# Tuning a minibinder for a winged helix-turn-helix regulator

The target is a winged helix-turn-helix transcriptional regulator from Micrococcaceae, possibly a single domain of it.

Target sequence: MSDLTDAQYNVLLTFRCALREFLVWSEQEAAKAGLTAQQHQLLLVIRARTGVPPASVGDVASALQIRHHSAVGLVRRAETMKLLERCRDLHDHRVVRLVLTDKARVILADLSRVHLAELERAAEMLQISEEFLQHLSANFLGAATKGYT

Starting binder: MSREERIRRFRRLRRFFRRLARNTDDPDLRFIFRSIARLLRALERLVANGSDASSSIALQIIQFALRRRLRALYRALFGGDDDNFEFVVFGRRR

Modelled complex:
């Protein structure tokens, strides 16, 4: 079995650092809307669930990888903020299902548009202007830098 | 742009920024250039190993960080506000 390379370790670290940066930025955007990072994630779990029935408190705990009692607290707080409503499952009255309020739907949609736009803008990296690259070459590599690209 | 052309462009850019890093005495600029090169290397490898890189959220996350490094570079070179960042670095209105 061959050893892992330094480059392979570097790629893993680079991705983890980039992900942390994205999550910090995302938390800052959520804070602008009055939400903690966990509240933002809660709304997304409830809204983005594609299966039926709607998310339970247990589904929230599993998706967020938190203990059930922590999910109960998170849900209760979101309900107090008028972000979601509880309803009973049609087949098991002990199961609580979660539905976003209109208020939460608007907040989540606005946040989601900002996030998707930022990710799509990031996909434009291949479009760094050649004029900018030539400026860098001239300033740091000298006037005879025609070998770039 | 094809997968192979994307790989070649990321590789060329990575090599370019590594060369910039070796040719600057400013430790802050050297750090930024190296960071850009590391992010470009990760993009190169993910595209080379992936089936369809256009749908990869991992690539988008790395490109998000890369864009932040380009903004830091712009600030270091030109100072002041980021008002012209998009025009100077990307050469355009989006």
């Amino acid at each position: 079995m061959s050893d892992l390379t330094d480059a392979q370790y570097n790629v893993l670290l680079t991705f983890r650092c980039a992900l942390r940066e994205f999550l910090v930025w995302s938390e800052q955007e959520a804070a602008k809307a009055g939400l903690t990072a966990q509240q933002h994630q809660l709304l997304l779990v409830i809204r983005a669930r594609t299966g039926v029935p709607p998310a339970s408190v247990g589904d929230v705990a599993s998706a967020l990888q938190i203990r059930h009692h922590s999910a109960v607290g998170l849900v209760r707080r979101a309900e107090t903020m008028k972000l979601l409503e509880r309803c009973r499952d049609l087949h098991d009255h002990r199961v609580v299902r979660l539905v976003l309020t209109d208020k939460a739907r608007v907040i989540l949609a606005d946040l989601s548009r900002v996030h998707l736009a930022e990710l799509e803008r990031a996909a434009e990296m291949l479009q760094i202007s050649e004029e900018f690259l030539q400026h860098l070459s001239a300033n740091f590599l000298g006037a005879a830098t025609k070998g770039y690209t | 742009m094809s997968r192979e052309e994307r790989i070649r462009r990321f590789r060329r850019l990575r090599r370019f920024f590594r060369r910039l890093a070796r040719n600057t005495d400013d430790p802050d600029l050297r750090f930024i250039f190296r960071s850009i090169a590391r992010l470009l290397r990760a993009l190169e490898r993910l595209v080379a190993n992936g089936s369809d890189a256009s749908s990869s959220i991992a690539l988008q996350i790395i490109q998000f960080a890369l864009r932040r490094r380009l903004r830091a570079l712009y600030r270091a070179l030109f100072g002041g506000d980021d008002d012209n960042f998009e025009f100077v670095v990307f050469g355009r209105r989006r």

All structures and outcomes here are computed predictions, and none has been measured.

## 1. L77Y and E86R

What do L77Y in binder helix 3 and E86R in helix 4 do to the starting baseline? Predicted affinity holds steady. Tyr77 trades leucine's contact with target Phe132 for hydrogen bonds to His135 and Asn139, keeping Phe140. Arg86 pairs with target Glu124, but binder Arg92 loses that partner, so gains and losses may cancel.

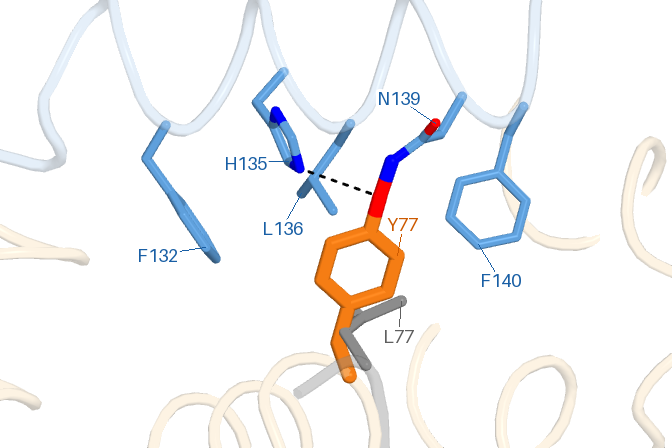
L77Y near target Phe132, His135, Asn139 and Phe140, with the old side chain gray, the new one orange and target residues blue. Throughout, dashed lines are the polar contacts of just the one model drawn; the text follows the consensus of the predictions, so the two can differ.

## 2. R6I and L20P

How does helix 1 respond to R6I and L20P? The modelled interaction is essentially unchanged. Ile6 meets target Leu126 as arginine does. Proline often strains a helix, yet Pro20 still reaches target Phe140 and Leu141, giving up Leu136.

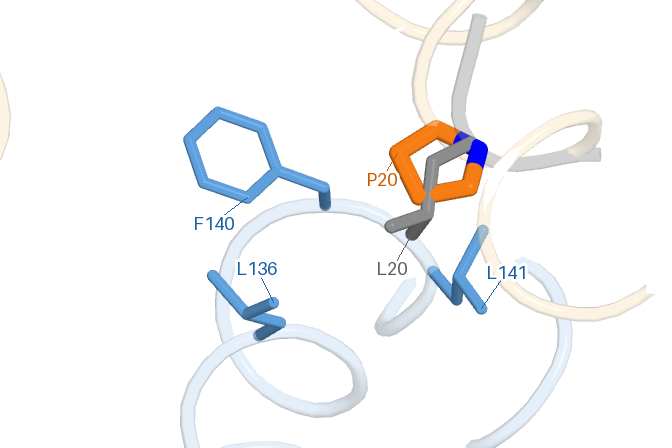
L20P beside target Leu136, Phe140 and Leu141.

## 3. V89L and R94K

Do V89L in helix 4 and R94K in the tail matter? The calculation shows no preference. Like valine, Leu89 rests on target Phe132 and hydrogen-bonds to Ser129 backbone to backbone, which needs no particular side chain. Arg94 only grazes target Arg121, and lysine finds no stable partner.

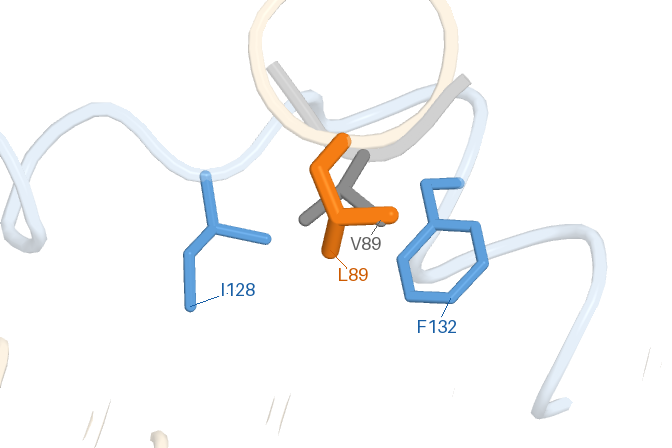
V89L beside target Ile128 and Phe132.

## 4. F64I and R94N

What follows from F64I in helix 3 with R94N in the tail? Predicted affinity stays about level. The smaller Ile64 leaves target Glu21 and Trp25, keeps Phe22 and Glu118, and adds Ala122, while Asn94 makes no lasting contact. Binder Arg68 loses its salt bridge to target Glu21, but new hydrogen bonds from binder Gln63 to the target backbone may compensate.

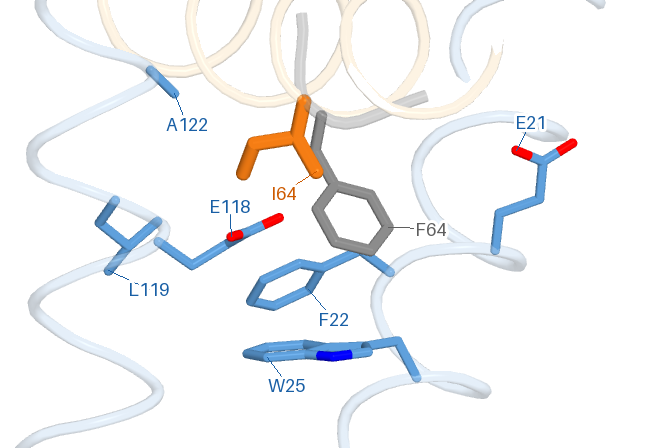
F64I among target Glu21, Phe22, Trp25, Glu118 and Ala122.

## 5. A65N and R67T

How does helix 3 take A65N and R67T? The modelled interaction gets weaker. Ala65 sits against target Ala18; asparagine adds a hydrogen bond to that backbone and presses on Glu21, which binder Phe64 no longer touches. Thr67 removes a like-charge pairing with target Arg121, but also the packing against it. Crowding at 65 or lost packing at 67 could be responsible.

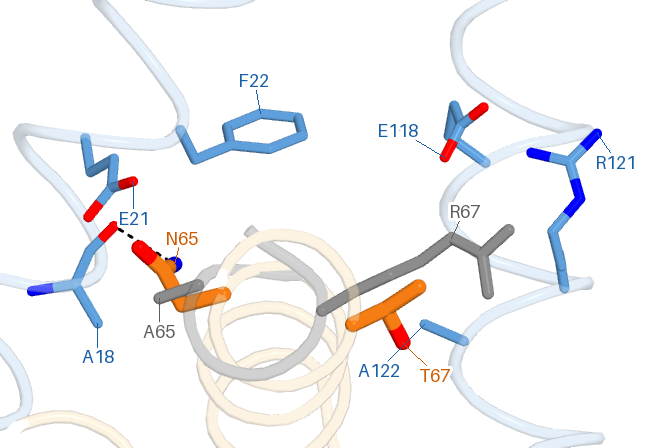
A65N and R67T near target Ala18, Glu21, Arg121 and Ala122.

## 6. V88M and G91Y

What about V88M in helix 4 and G91Y just beyond it? This mutant is expected to leave affinity much as it is. Met88 exchanges valine's packing on target Phe132 for a backbone hydrogen bond to Ser129. Tyr91 lies against target Ser129 and Glu131, where glycine hardly reaches, but this polar surface may offer a ring little reward.

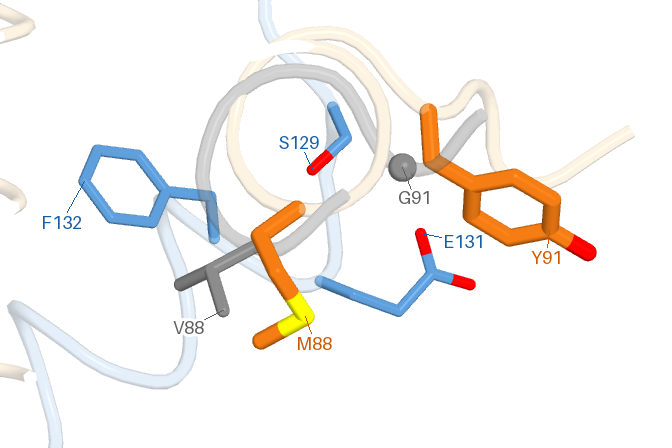
G91Y and V88M near target Ser129, Glu131 and Phe132.

## 7. L20V and V88A

What happens when L20V and V88A shorten side chains in helices 1 and 4? Predicted affinity hardly moves. Val20 keeps target Phe140 and Leu141, and binder Phe33 picks up the released Leu136, perhaps covering the loss. Ala88, like methionine, leaves target Phe132 and bonds to Ser129 through its backbone.

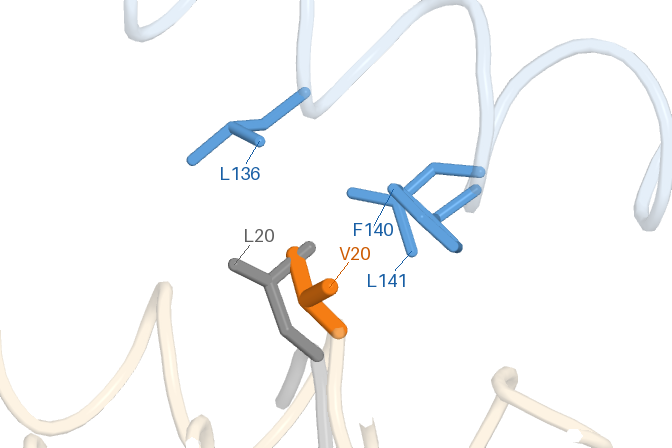
L20V beside target Leu136, Phe140 and Leu141.

## 8. R45I and A76K

How do R45I in helix 2 and A76K in helix 3 fare? Predicted affinity rises, and this mutant becomes the baseline. Ile45 covers the same target residues as arginine, Ala7 and Val11, and an uncharged side chain plausibly suits that nonpolar patch better. Position 76 has no stable target contact before or after. Still, the swaps arrive together, so neither earns sole credit.

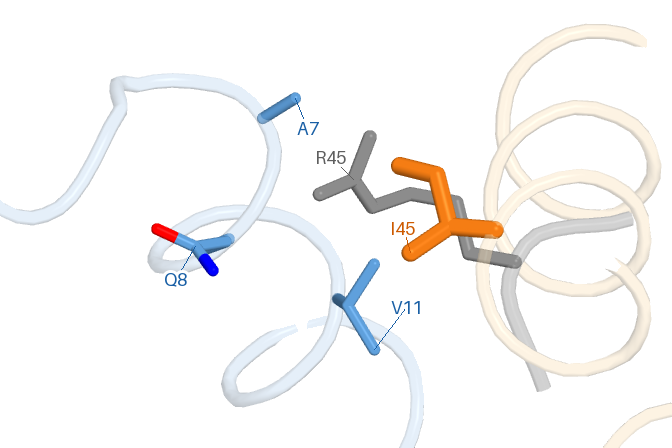
R45I beside target Ala7, Gln8 and Val11.

## 9. R12N and A65S

Where do R12N in helix 1 and A65S in helix 3 lead? The calculation rates them about even with the baseline. Asn12 gives up only a glancing contact with target Tyr148. Ser65 stays on target Ala18 and hydrogen-bonds to Glu21. Serine is smaller than asparagine, which fits, without proving, the idea that space here is limited.

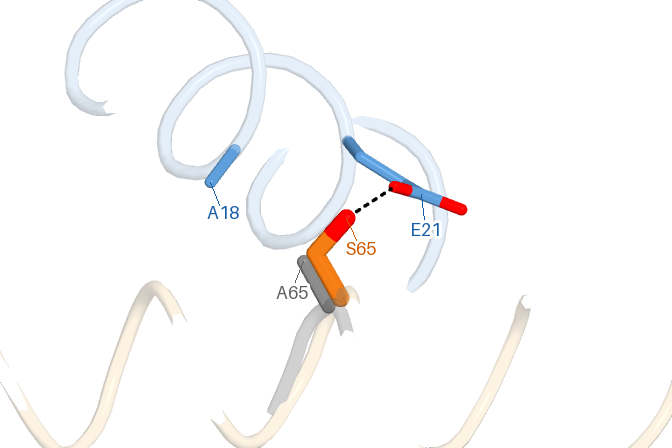
A65S beside target Ala18 and Glu21.

## 10. R12N and G50S

And if R12N is paired with the loop swap G50S? Again the modelled interaction is little changed. Asn12 lets go of target Tyr148, and neither glycine nor serine at 50 engages the target. Both positions appear peripheral.

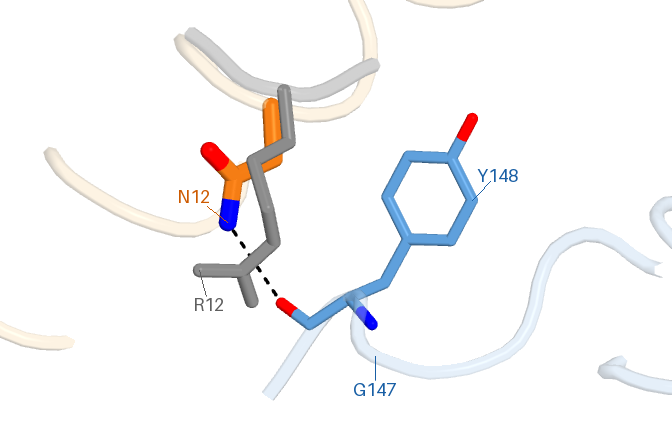
R12N near target Gly147 and Tyr148.

## 11. Q60V and R71M

What do Q60V and R71M do in helix 3? The modelled interaction gets stronger, and both swaps join the baseline. Valine replaces polar glutamine against target Ala122 and Ala123, whose methyl groups may prefer a nonpolar neighbor. Position 71 has no steady target partner either way, and some contacts elsewhere disappear. The contacts alone cannot explain the gain or assign it to one swap.

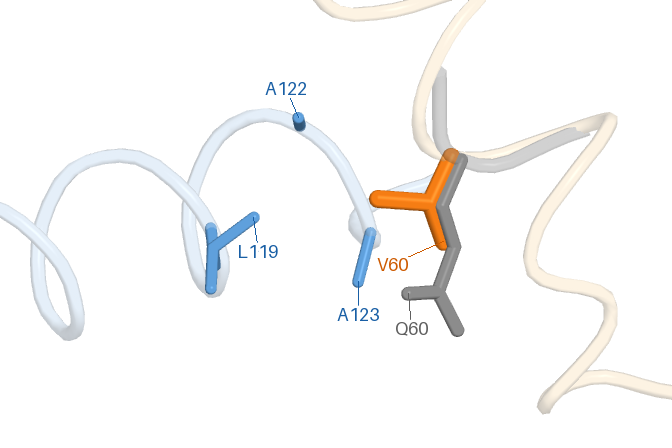
Q60V beside target Leu119, Ala122 and Ala123.

## 12. N23H and A65S

Does N23H in helix 1 make a difference alongside A65S? Predicted affinity remains about the same. His23 leans on target Leu141 just as asparagine does. Ser65 again keeps target Ala18 and bonds to Glu21, with no evident payoff.

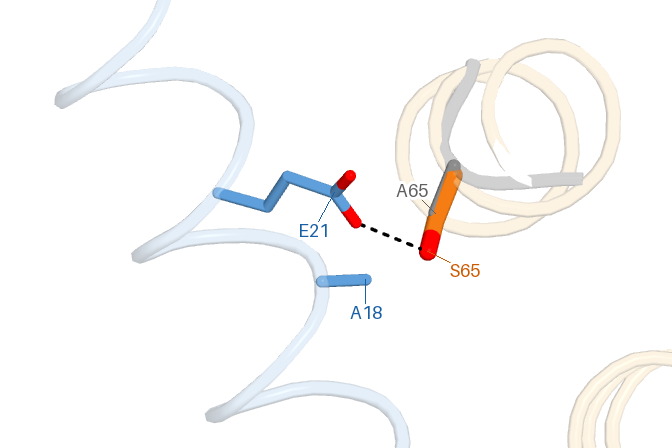
A65S next to target Ala18 and Glu21.

## 13. R12N and E86D

What comes of R12N with E86D in helix 4? The pair is neither favored nor disfavored. Arg12 skims target Tyr148 and Thr149, and asparagine skims only the latter. The shorter Asp86 loses a faint contact with target Arg121, so little is at stake.

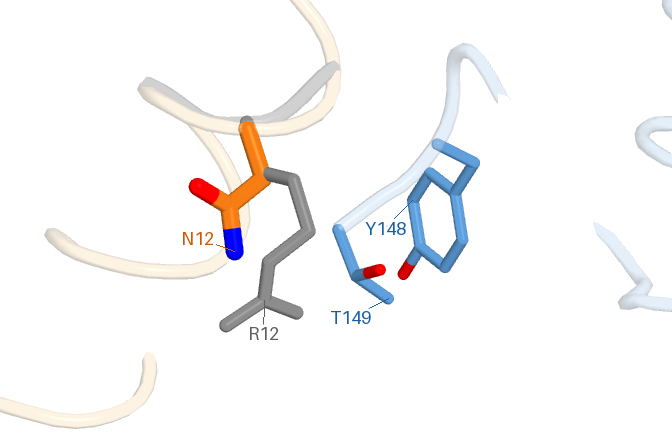
R12N near target Tyr148 and Thr149.

## 14. N23H and F78Y

How does N23H combine with F78Y in helix 3? No clear change in affinity is expected. His23 stays on target Leu141. Tyr78 hydrogen-bonds to target His135 where phenylalanine packs against it, apparently an even trade.

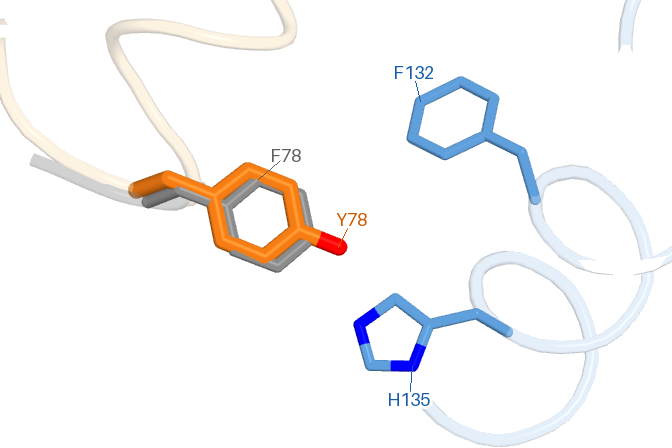
F78Y beside target Phe132 and His135.

## 15. F17Y and L20N

What is the effect of F17Y and L20N in helix 1? Predicted affinity falls sharply. Phe17 nestles against target Ile128, Leu133 and Leu136, but tyrosine keeps only Leu136. Asn20 retains target Leu141 while losing Leu136 and Phe140, and binder Phe16 and Thr24 shed contacts too.

Polar groups are costly to bury on such an oily surface, which probably explains the drop. Proline and valine, both tolerated at 20, are nonpolar and keep target Phe140. Even so, the blame cannot be divided between these swaps.

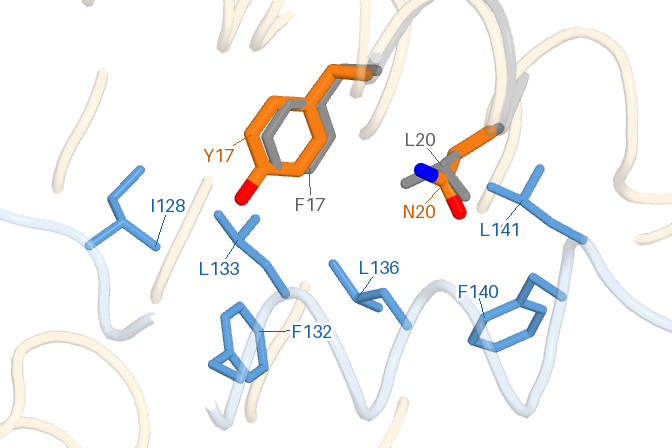
F17Y and L20N against target Ile128, Leu133, Leu136, Phe140 and Leu141.

## 16. I61L and R68H

How do I61L and R68H play out in helix 3? They are disfavored by the calculation. Leu61, branched differently from isoleucine, keeps target Phe15, Leu19 and Phe22 but loses Ala18, and binder Ile62 slips off Phe15. His68 stays on target Trp25 and trades the Glu21 salt bridge for a hydrogen bond to Glu118. Mutant 4 loses that bridge without penalty, so looser packing may contribute, though neither swap is tested alone.

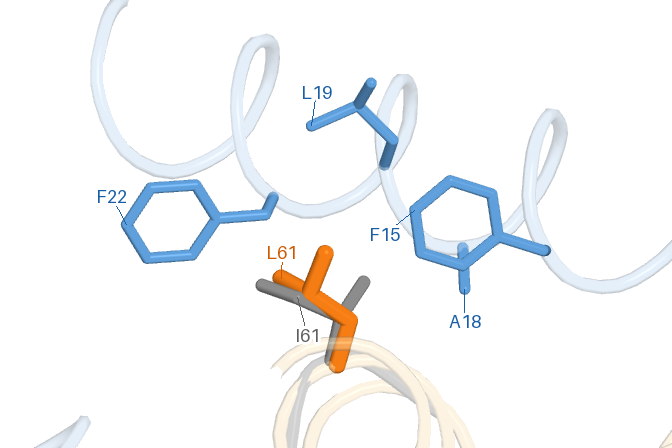
I61L among target Phe15, Ala18, Leu19 and Phe22.

## 17. N23F and R94A

What do N23F in helix 1 and R94A in the tail bring? The modelled interaction stays comparable. Phe23 takes asparagine's place on target Leu141, and Ala94 removes a positive charge near target Arg121. Any benefit may be offset as binder Phe16 and Thr24 lose hold of target Leu141 and Phe140, respectively.

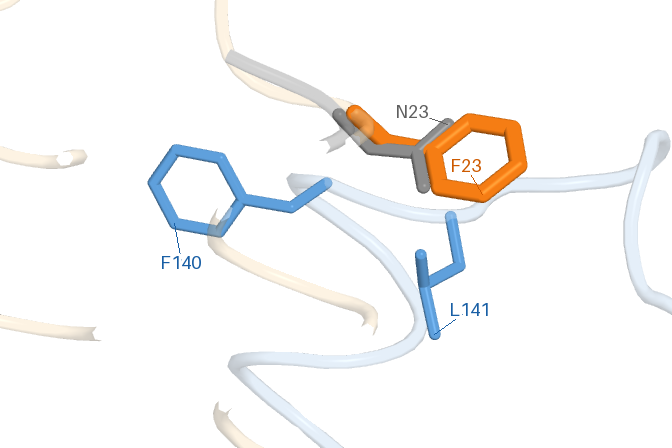
N23F beside target Phe140 and Leu141.

## What this target wants

The best design is mutant 11, carrying R45I, Q60V, R71M and A76K. Its predicted affinity is far above the starting binder's, and its interface is modelled with confidence.

Final binder: MSREERIRRFRRLRRFFRRLARNTDDPDLRFIFRSIARLLRALEILVANGSDASSSIALVIIQFALRRRLMALYRKLFGGDDDNFEFVVFGRRR

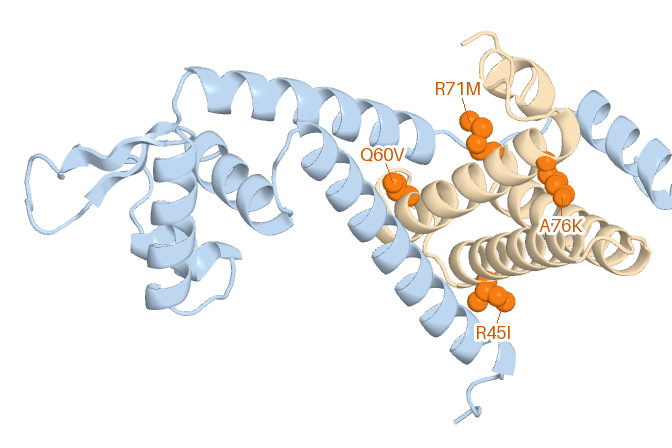
The final complex, with the target pale blue, the binder pale orange and the changed side chains as orange spheres.

The predictions favor a largely hydrophobic interface. Binder Phe16, Phe17, Leu20, Leu73 and Leu77 cover the target helix running through Phe132 to Leu141, while Ile61 and Phe64 meet the patch around target Phe22. The improved mutants place branched, nonpolar side chains at 45 and 60, against target Val11 and Ala122, although each comes with a second swap away from the interface.

Around this core, the favored design keeps a small residue at 65, Arg68 and Arg69 paired with target Glu21, and the backbone bond from position 89 to target Ser129. Binder positions 12, 23, 86, 88 and 94 tolerate variety, and extra hydrogen bonds at the edges bring no clear predicted gain. The calculations argue against A65N with R67T, against I61L with R68H, and most strongly against adding polar groups at 17 and 20 together.